The target was a DUF5611 domain-containing protein, with the sequence: MQEYKLKRGFKPETDRIHECLKEAFPSEIKEEDGKFVTSYGVLSKITVWIEGKKLAVDTESDTSMTDDELILDSNKRFRDFLYAATGYTAKERLKQAKKEVSK

The starting binder was a nanobody, numbered here sequentially along its chain: QVQLVESGGGLVQAGGSLRLSCAASRYTSSIKVMAWFRRAPGKEREFVAAILVKTGITYYADSVKGRFTISRDHAKNTVSLQMNSLRPEDTAVYYCAISKTLLLFDQELYYEYWGQGTRVTVSA

Structure prediction before any mutation:
Amino acid sequence: MQEYKLKRGFKPETDRIHECLKEAFPSEIKEEDGKFVTSYGVLSKITVWIEGKKLAVDTESDTSMTDDELILDSNKRFRDFLYAATGYTAKERLKQAKKEVSK
Amino acid sequence: QVQLVESGGGLVQAGGSLRLSCAASRYTSSIKVMAWFRRAPGKEREFVAAILVKTGITYYADSVKGRFTISRDHAKNTVSLQMNSLRPEDTAVYYCAISKTLLLFDQELYYEYWGQGTRVTVSA
């Protein structure tokens, strides 16, 4: 499970996160106890929710998968979701993670 | 608790070859991806190559594709990077890394274990 900061203008609202998830993944989304659950390709389970003012994401991956195009597509879609939901690029998220460790 | 030790760095002339090796102090079945990253002077660490442990499938950064080959020794749980047709811009400290997931394996944030690095210098 990881928590992600949200850029200014990216509200910590469940409806917005639901739409981001729906835009990134073609799969059906289940809602359970305020959390959204789906799956796609190498991501055997994706669970997202709002934790305070942050986006919380829990993932499970199918580590036995051998379809490299699907592995790459799954990762691209997950990266796109994180960008849409948080407003931050992977490089910006890396900088944030390094600041957290150094506190 | 996995410790990674890189070896094989050194000084080589442009157009030359070098082979890096990385040994894990401990094998576990949780290891899913083994990779090489590099950091050139004044730059951020960047992805070089990865190998998916279960399938042996490999991925390369565009800048090294066709020149570098990542390979793995299943018996010794080591990973190697064969670097051919070396250029001055390949000069960097090269790091071995291990991930327990198939997610975002071209991004350093998703790697849990890192070696201390081995220096490669390519002279003109």

All structures and all gains or losses in binding described here were predicted by computation, not measured.

The first variant carried L104→Y in CDR3, and the result was a large predicted loss. L104 had rested against the target's helical residues N75, F78 and R79 while its backbone hydrogen-bonded to N75. With tyrosine there, the nanobody could not be placed on the target with confidence, perhaps because the loop ran too close to the helix to accommodate a ring.

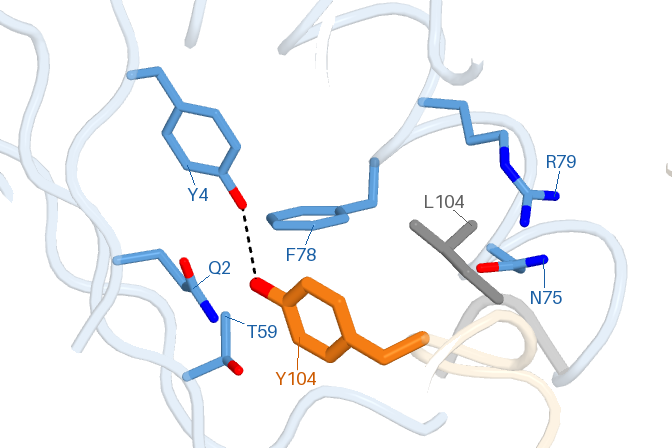
L104→Y, with the old side chain in gray, the new one in orange and target residues, including N75, F78 and R79, in blue. The close-ups each come from a single predicted structure, whose polar contacts are dashed; the text counts only contacts that most of the models share.

Y59→W + L102→S, also made on the starting design, was predicted to be strongly deleterious. Y59 in CDR2 had lain against target D68, and L102 in CDR3 had covered target V42 and T63, with a backbone hydrogen bond to N75. The variant had no reliable pose. Serine offers little of leucine's nonpolar surface, although the larger ring at 59 could also have contributed.

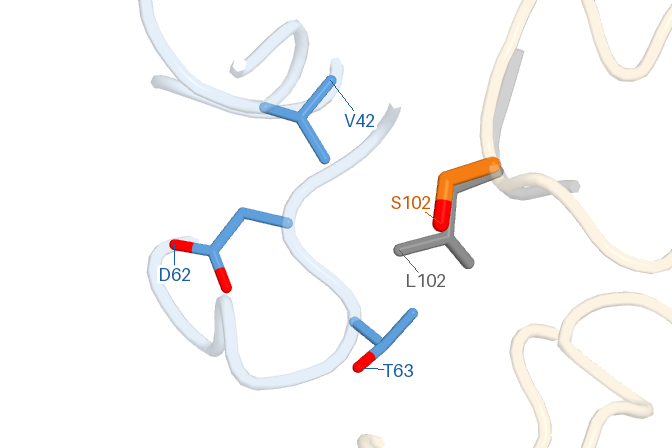
L102→S beside target V42, D62 and T63.

For L102→S + Q107→I, the predicted effect was negative. The same serine was now paired with a change at a CDR3 residue that had only grazed target R79 and A90, and again the binding mode was uncertain. The shared change cast suspicion on S102, though neither variant tested it alone.

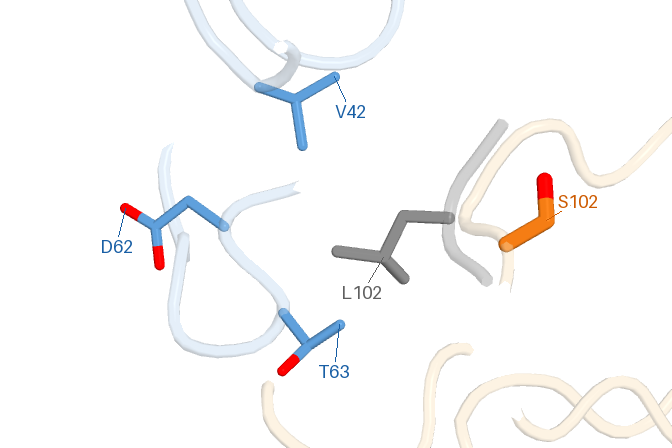
L102→S near target V42, D62 and T63, with the variant laid onto the earlier design's pose.

L102→Y by itself was predicted to impair binding severely. No dependable arrangement replaced the leucine's contacts with target V42, T63 and N75. Tyrosine has ample surface to bury, so the likelier difficulty was fitting a longer, stiffer side chain among the neighbours it had in this design.

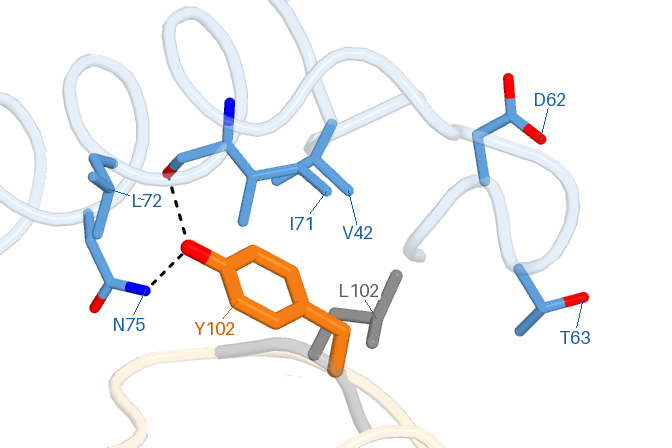
L102→Y among target V42, T63, I71, L72 and N75.

The CDR3 pair T101→S + Y110→H gave a predicted loss. T101 had made only light contact with target S61, whereas Y110 had hydrogen-bonded to Y4 on the target's N-terminal strand. The shorter histidine may have been unable to reach Y4, but the variant had no trustworthy pose and the two changes could not be separated.

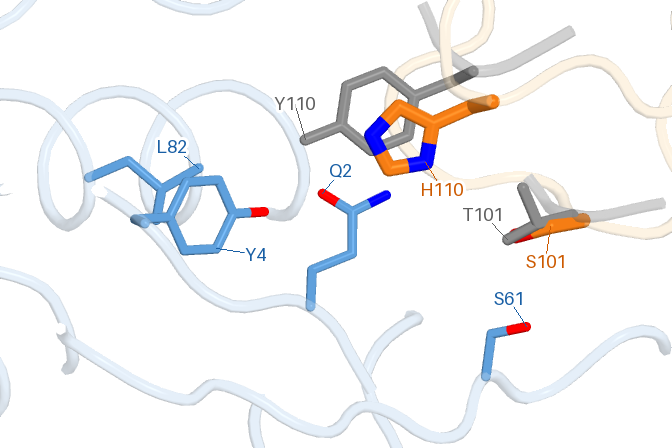
T101→S + Y110→H with target Q2, Y4, S61 and L82.

With T55→Y + L103→S, the predicted effect was strongly negative. T55 in CDR2 had sat against target T66, and L103 in CDR3 against target L43, T59 and S61. No convincing complex emerged. Serine would probably leave that partly nonpolar patch uncovered, and the added bulk at 55 may have had its own cost.

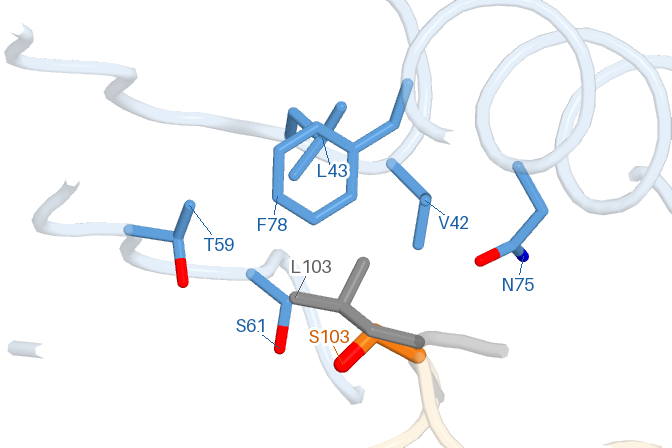
L103→S near target L43, T59, S61 and F78, with the variant superimposed on the earlier design's pose.

L102→Q + F105→M was predicted to be highly deleterious. The first change put a polar amide where leucine had met target V42 and T63, and the second removed a CDR3 ring that had brushed target I71, L72 and N75. The new side chains could not be located reliably, so lost hydrophobic contact was only a plausible explanation. The starting design remained the incumbent.

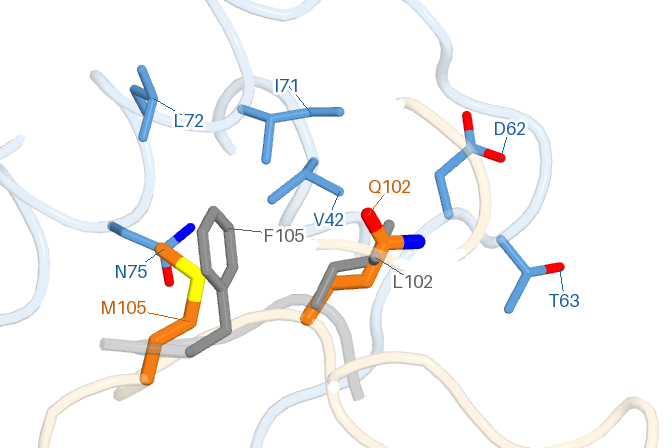
L102→Q + F105→M with target V42, T63, I71, L72 and N75.

K32→Y, in CDR1, was predicted to improve binding, and this variant became the incumbent. Both lysine and tyrosine leaned on T63 in a target loop, so the contacts did not explain the gain. One possibility was that a flexible, positively charged side chain was costly to hold there with no salt bridge in return.

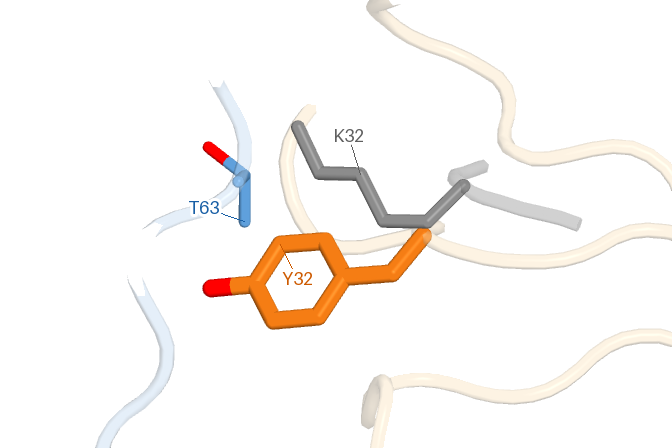
K32→Y next to target T63.

On that background, Y32→D + K54→N brought a further predicted gain, and both changes were carried forward. D32 made less contact with target T63 than the tyrosine had. In CDR2, K54 had lain against target T63 and S64, while N54 stayed against T63 and hydrogen-bonded to its backbone. Nearby, binder I57 picked up contact with target D68, and binder Y59 gained a hydrogen bond to the D68 backbone. A short amide is well suited to an exposed loop backbone and may have helped seat CDR2, although neither change was isolated.

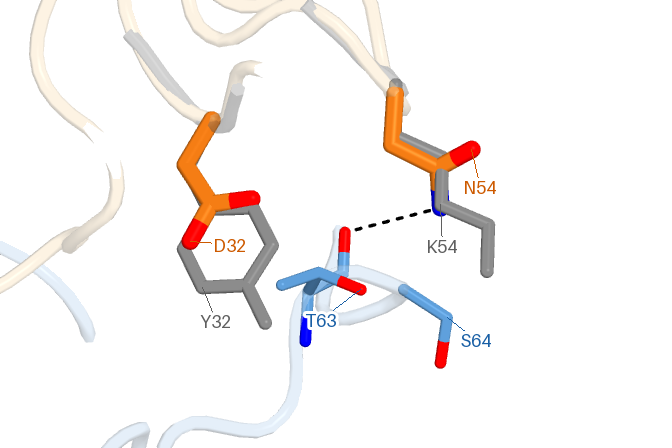
Y32→D + K54→N beside target T63 and S64.

L102→Y + L104→G was predicted to be beneficial, and it took over as the incumbent. In the preceding design, L102 had contacted target S61 and T63. Y102 kept those contacts and the backbone hydrogen bond to N75, and also reached V42 and I71. It formed new hydrogen bonds as well, from its own backbone to S61 and to the backbone of T63. G104 gave up the leucine's packing against target N75, F78 and R79 but retained the backbone bond to N75. Along the loop, binder T101 gained a hydrogen bond to target S61, and binder F105 settled against target L72 and N75.

The same tyrosine had produced a large predicted loss on the starting design. A reasonable inference was that glycine gave CDR3 the room or flexibility to seat the ring. However, G104 was never tested alone, and positions 32 and 54 had also changed in the meantime.

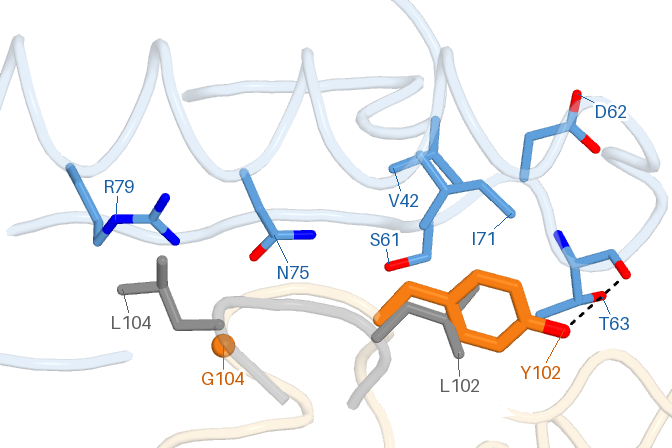
L102→Y + L104→G with target V42, S61, T63, I71, N75 and R79.

L52→F + F105→W led to a large predicted loss against this incumbent. In CDR2, F52 still met target I71 as the leucine had. W105 kept contact with target L72 and N75 but no longer with I71. Elsewhere in CDR2, I57 came away from target D68, Y59 exchanged its hydrogen bond to the D68 backbone for one to the side chain, and T55 gained contact with target T66. Together, the two larger residues seemed to have displaced the binder from a close fit on the helix.

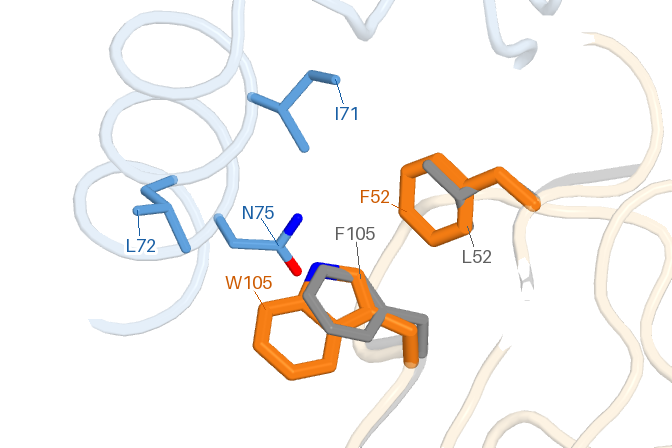
L52→F + F105→W against target I71, L72 and N75.

The single change T101→H was predicted to impair binding. The threonine's hydrogen bond to target S61 disappeared, and histidine only skimmed target T59. A new salt bridge between binder D106 and target R79 evidently did not compensate. This suggested that a small hydroxyl-bearing residue suited the target's strand better than an imidazole ring did.

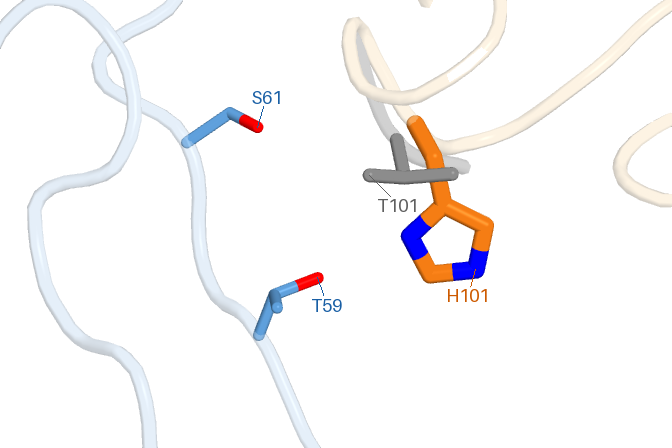
T101→H near target T59 and S61.

Y102→V had a negative predicted effect. Valine retained the contact with target V42 and the backbone bond to N75, but lost the tyrosine's interactions with S61, T63 and I71. Binder T101 also lost its bond to S61, and binder L52 and F105 both parted from I71. In this background, the tyrosine appeared to support its neighbours' contacts as well as making its own, which a short branched side chain could not do.

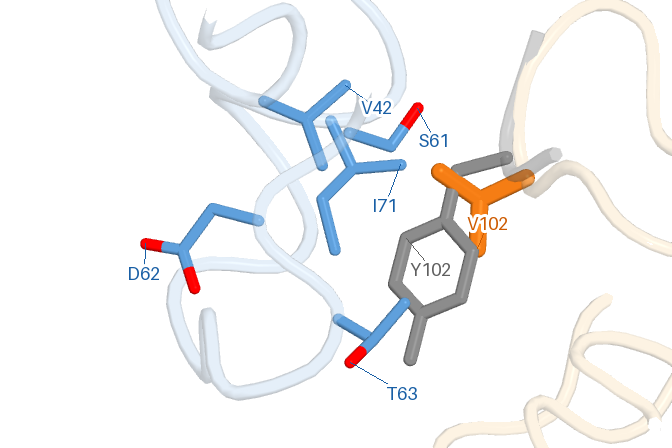
Y102→V among target V42, S61, T63 and I71.

L52→Y + Y102→S was predicted to be severely deleterious. L52 and Y102 had both contacted target I71, and Y102 had also spanned V42, S61 and T63. No credible pose was found for the variant. Removing that ring probably left a gap, while a tyrosine at 52 may have crowded I71, but their separate effects were unknown.

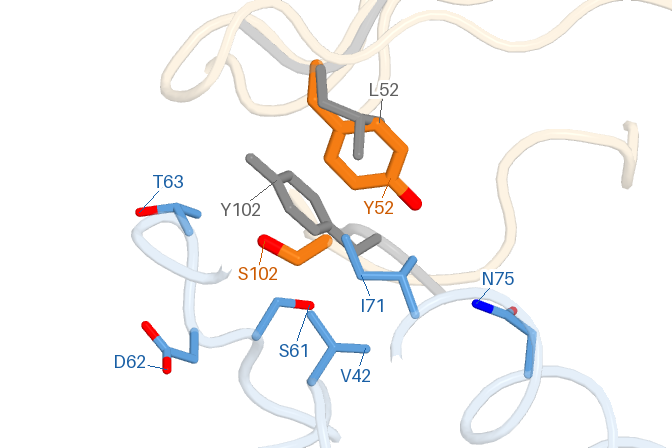
L52→Y + Y102→S near target V42, S61, T63 and I71, with the variant overlaid on the earlier design's pose.

For T101→L + Y110→F, the predicted loss was large. L101 made no persistent contact where threonine had bonded to target S61, and F110 only brushed target Q2 and Y4 where tyrosine had bonded to Y4. Binder Y102 also lost its backbone bond to S61, and binder F105 its contact with target I71. Each change removed a hydroxyl, suggesting that nonpolar surface was a poor substitute for hydrogen bonding along these strands.

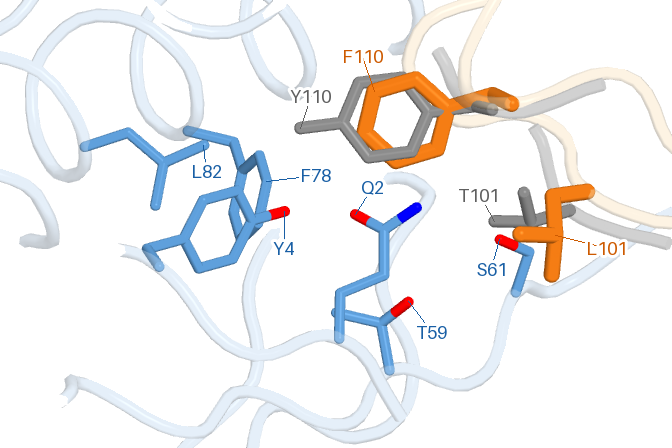
T101→L + Y110→F with target Q2, Y4, T59 and S61.

Y59→I + G104→H was predicted to impair binding greatly. Y59 had rested on target D68 and L72 and bonded to the D68 backbone, while the backbone of G104 had bonded to target N75. The variant's placement was uncertain. Isoleucine lacks tyrosine's reach and hydroxyl, and histidine put a ring where tyrosine had earlier fared badly, so either change could have been responsible.

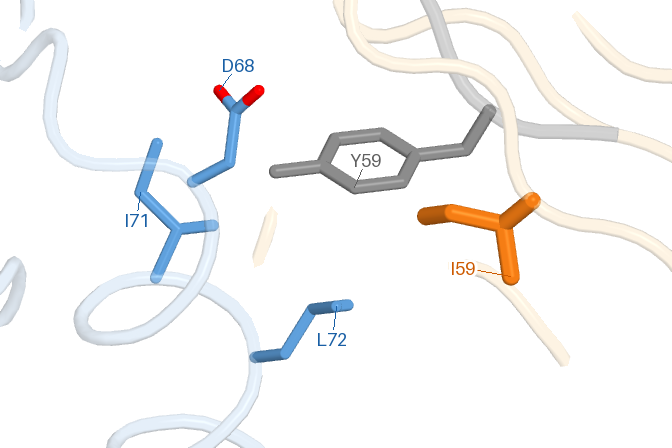
Y59→I beside target D68, I71 and L72.

The best design overall carried K32→D + K54→N + L102→Y + L104→G. It showed a large predicted gain over the start, and its interface was modelled with confidence. Its sequence was: QVQLVESGGGLVQAGGSLRLSCAASRYTSSIDVMAWFRRAPGKEREFVAAILVNTGITYYADSVKGRFTISRDHAKNTVSLQMNSLRPEDTAVYYCAISKTYLGFDQELYYEYWGQGTRVTVSA

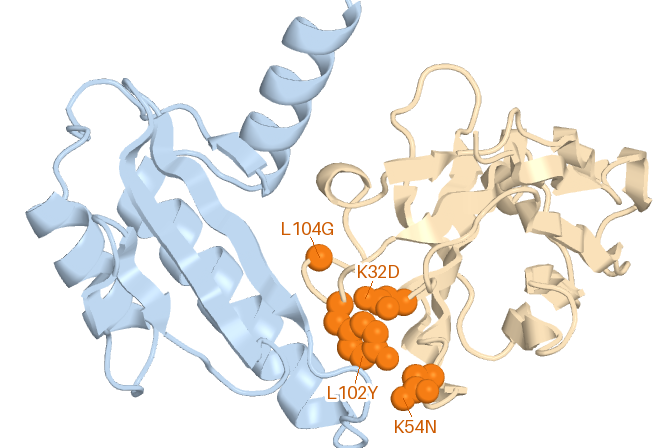
The whole final complex, with the target in pale blue, the binder in pale orange and the side chains that differ from the start as orange spheres.

Taken together, the predictions favored a binder whose CDR3 engaged both the target's T59–T63 stretch and the helix bearing I71 and N75. At its centre, they favored tyrosine at 102, offering a ring and hydrogen bonds, in company with glycine at 104, whose backbone bonded to target N75. The best design kept hydrophobic side chains around this pair: L103 against target L43, T59 and F78, F105 against target I71, L72 and N75, and L52 against I71. It also kept hydroxyl-bearing residues at 101, 110 and 59, bonded to target S61, Y4 and the D68 backbone, respectively. Near target T63, the combination of aspartate at 32 and asparagine at 54 was preferred to the original lysines. Binder E108 formed a salt bridge with target K98, but its contribution was never tested.

The predictions disfavored histidine at 101, valine in place of Y102, and tyrosine introduced alone at 102 or 104 in the starting design. With less certainty about the individual changes, they also disfavored variants that put serine or glutamine at 102, serine at 103 or histidine at 104, enlarged the residues at 52 and 105, or gave up the hydroxyls at 59, 101 and 110.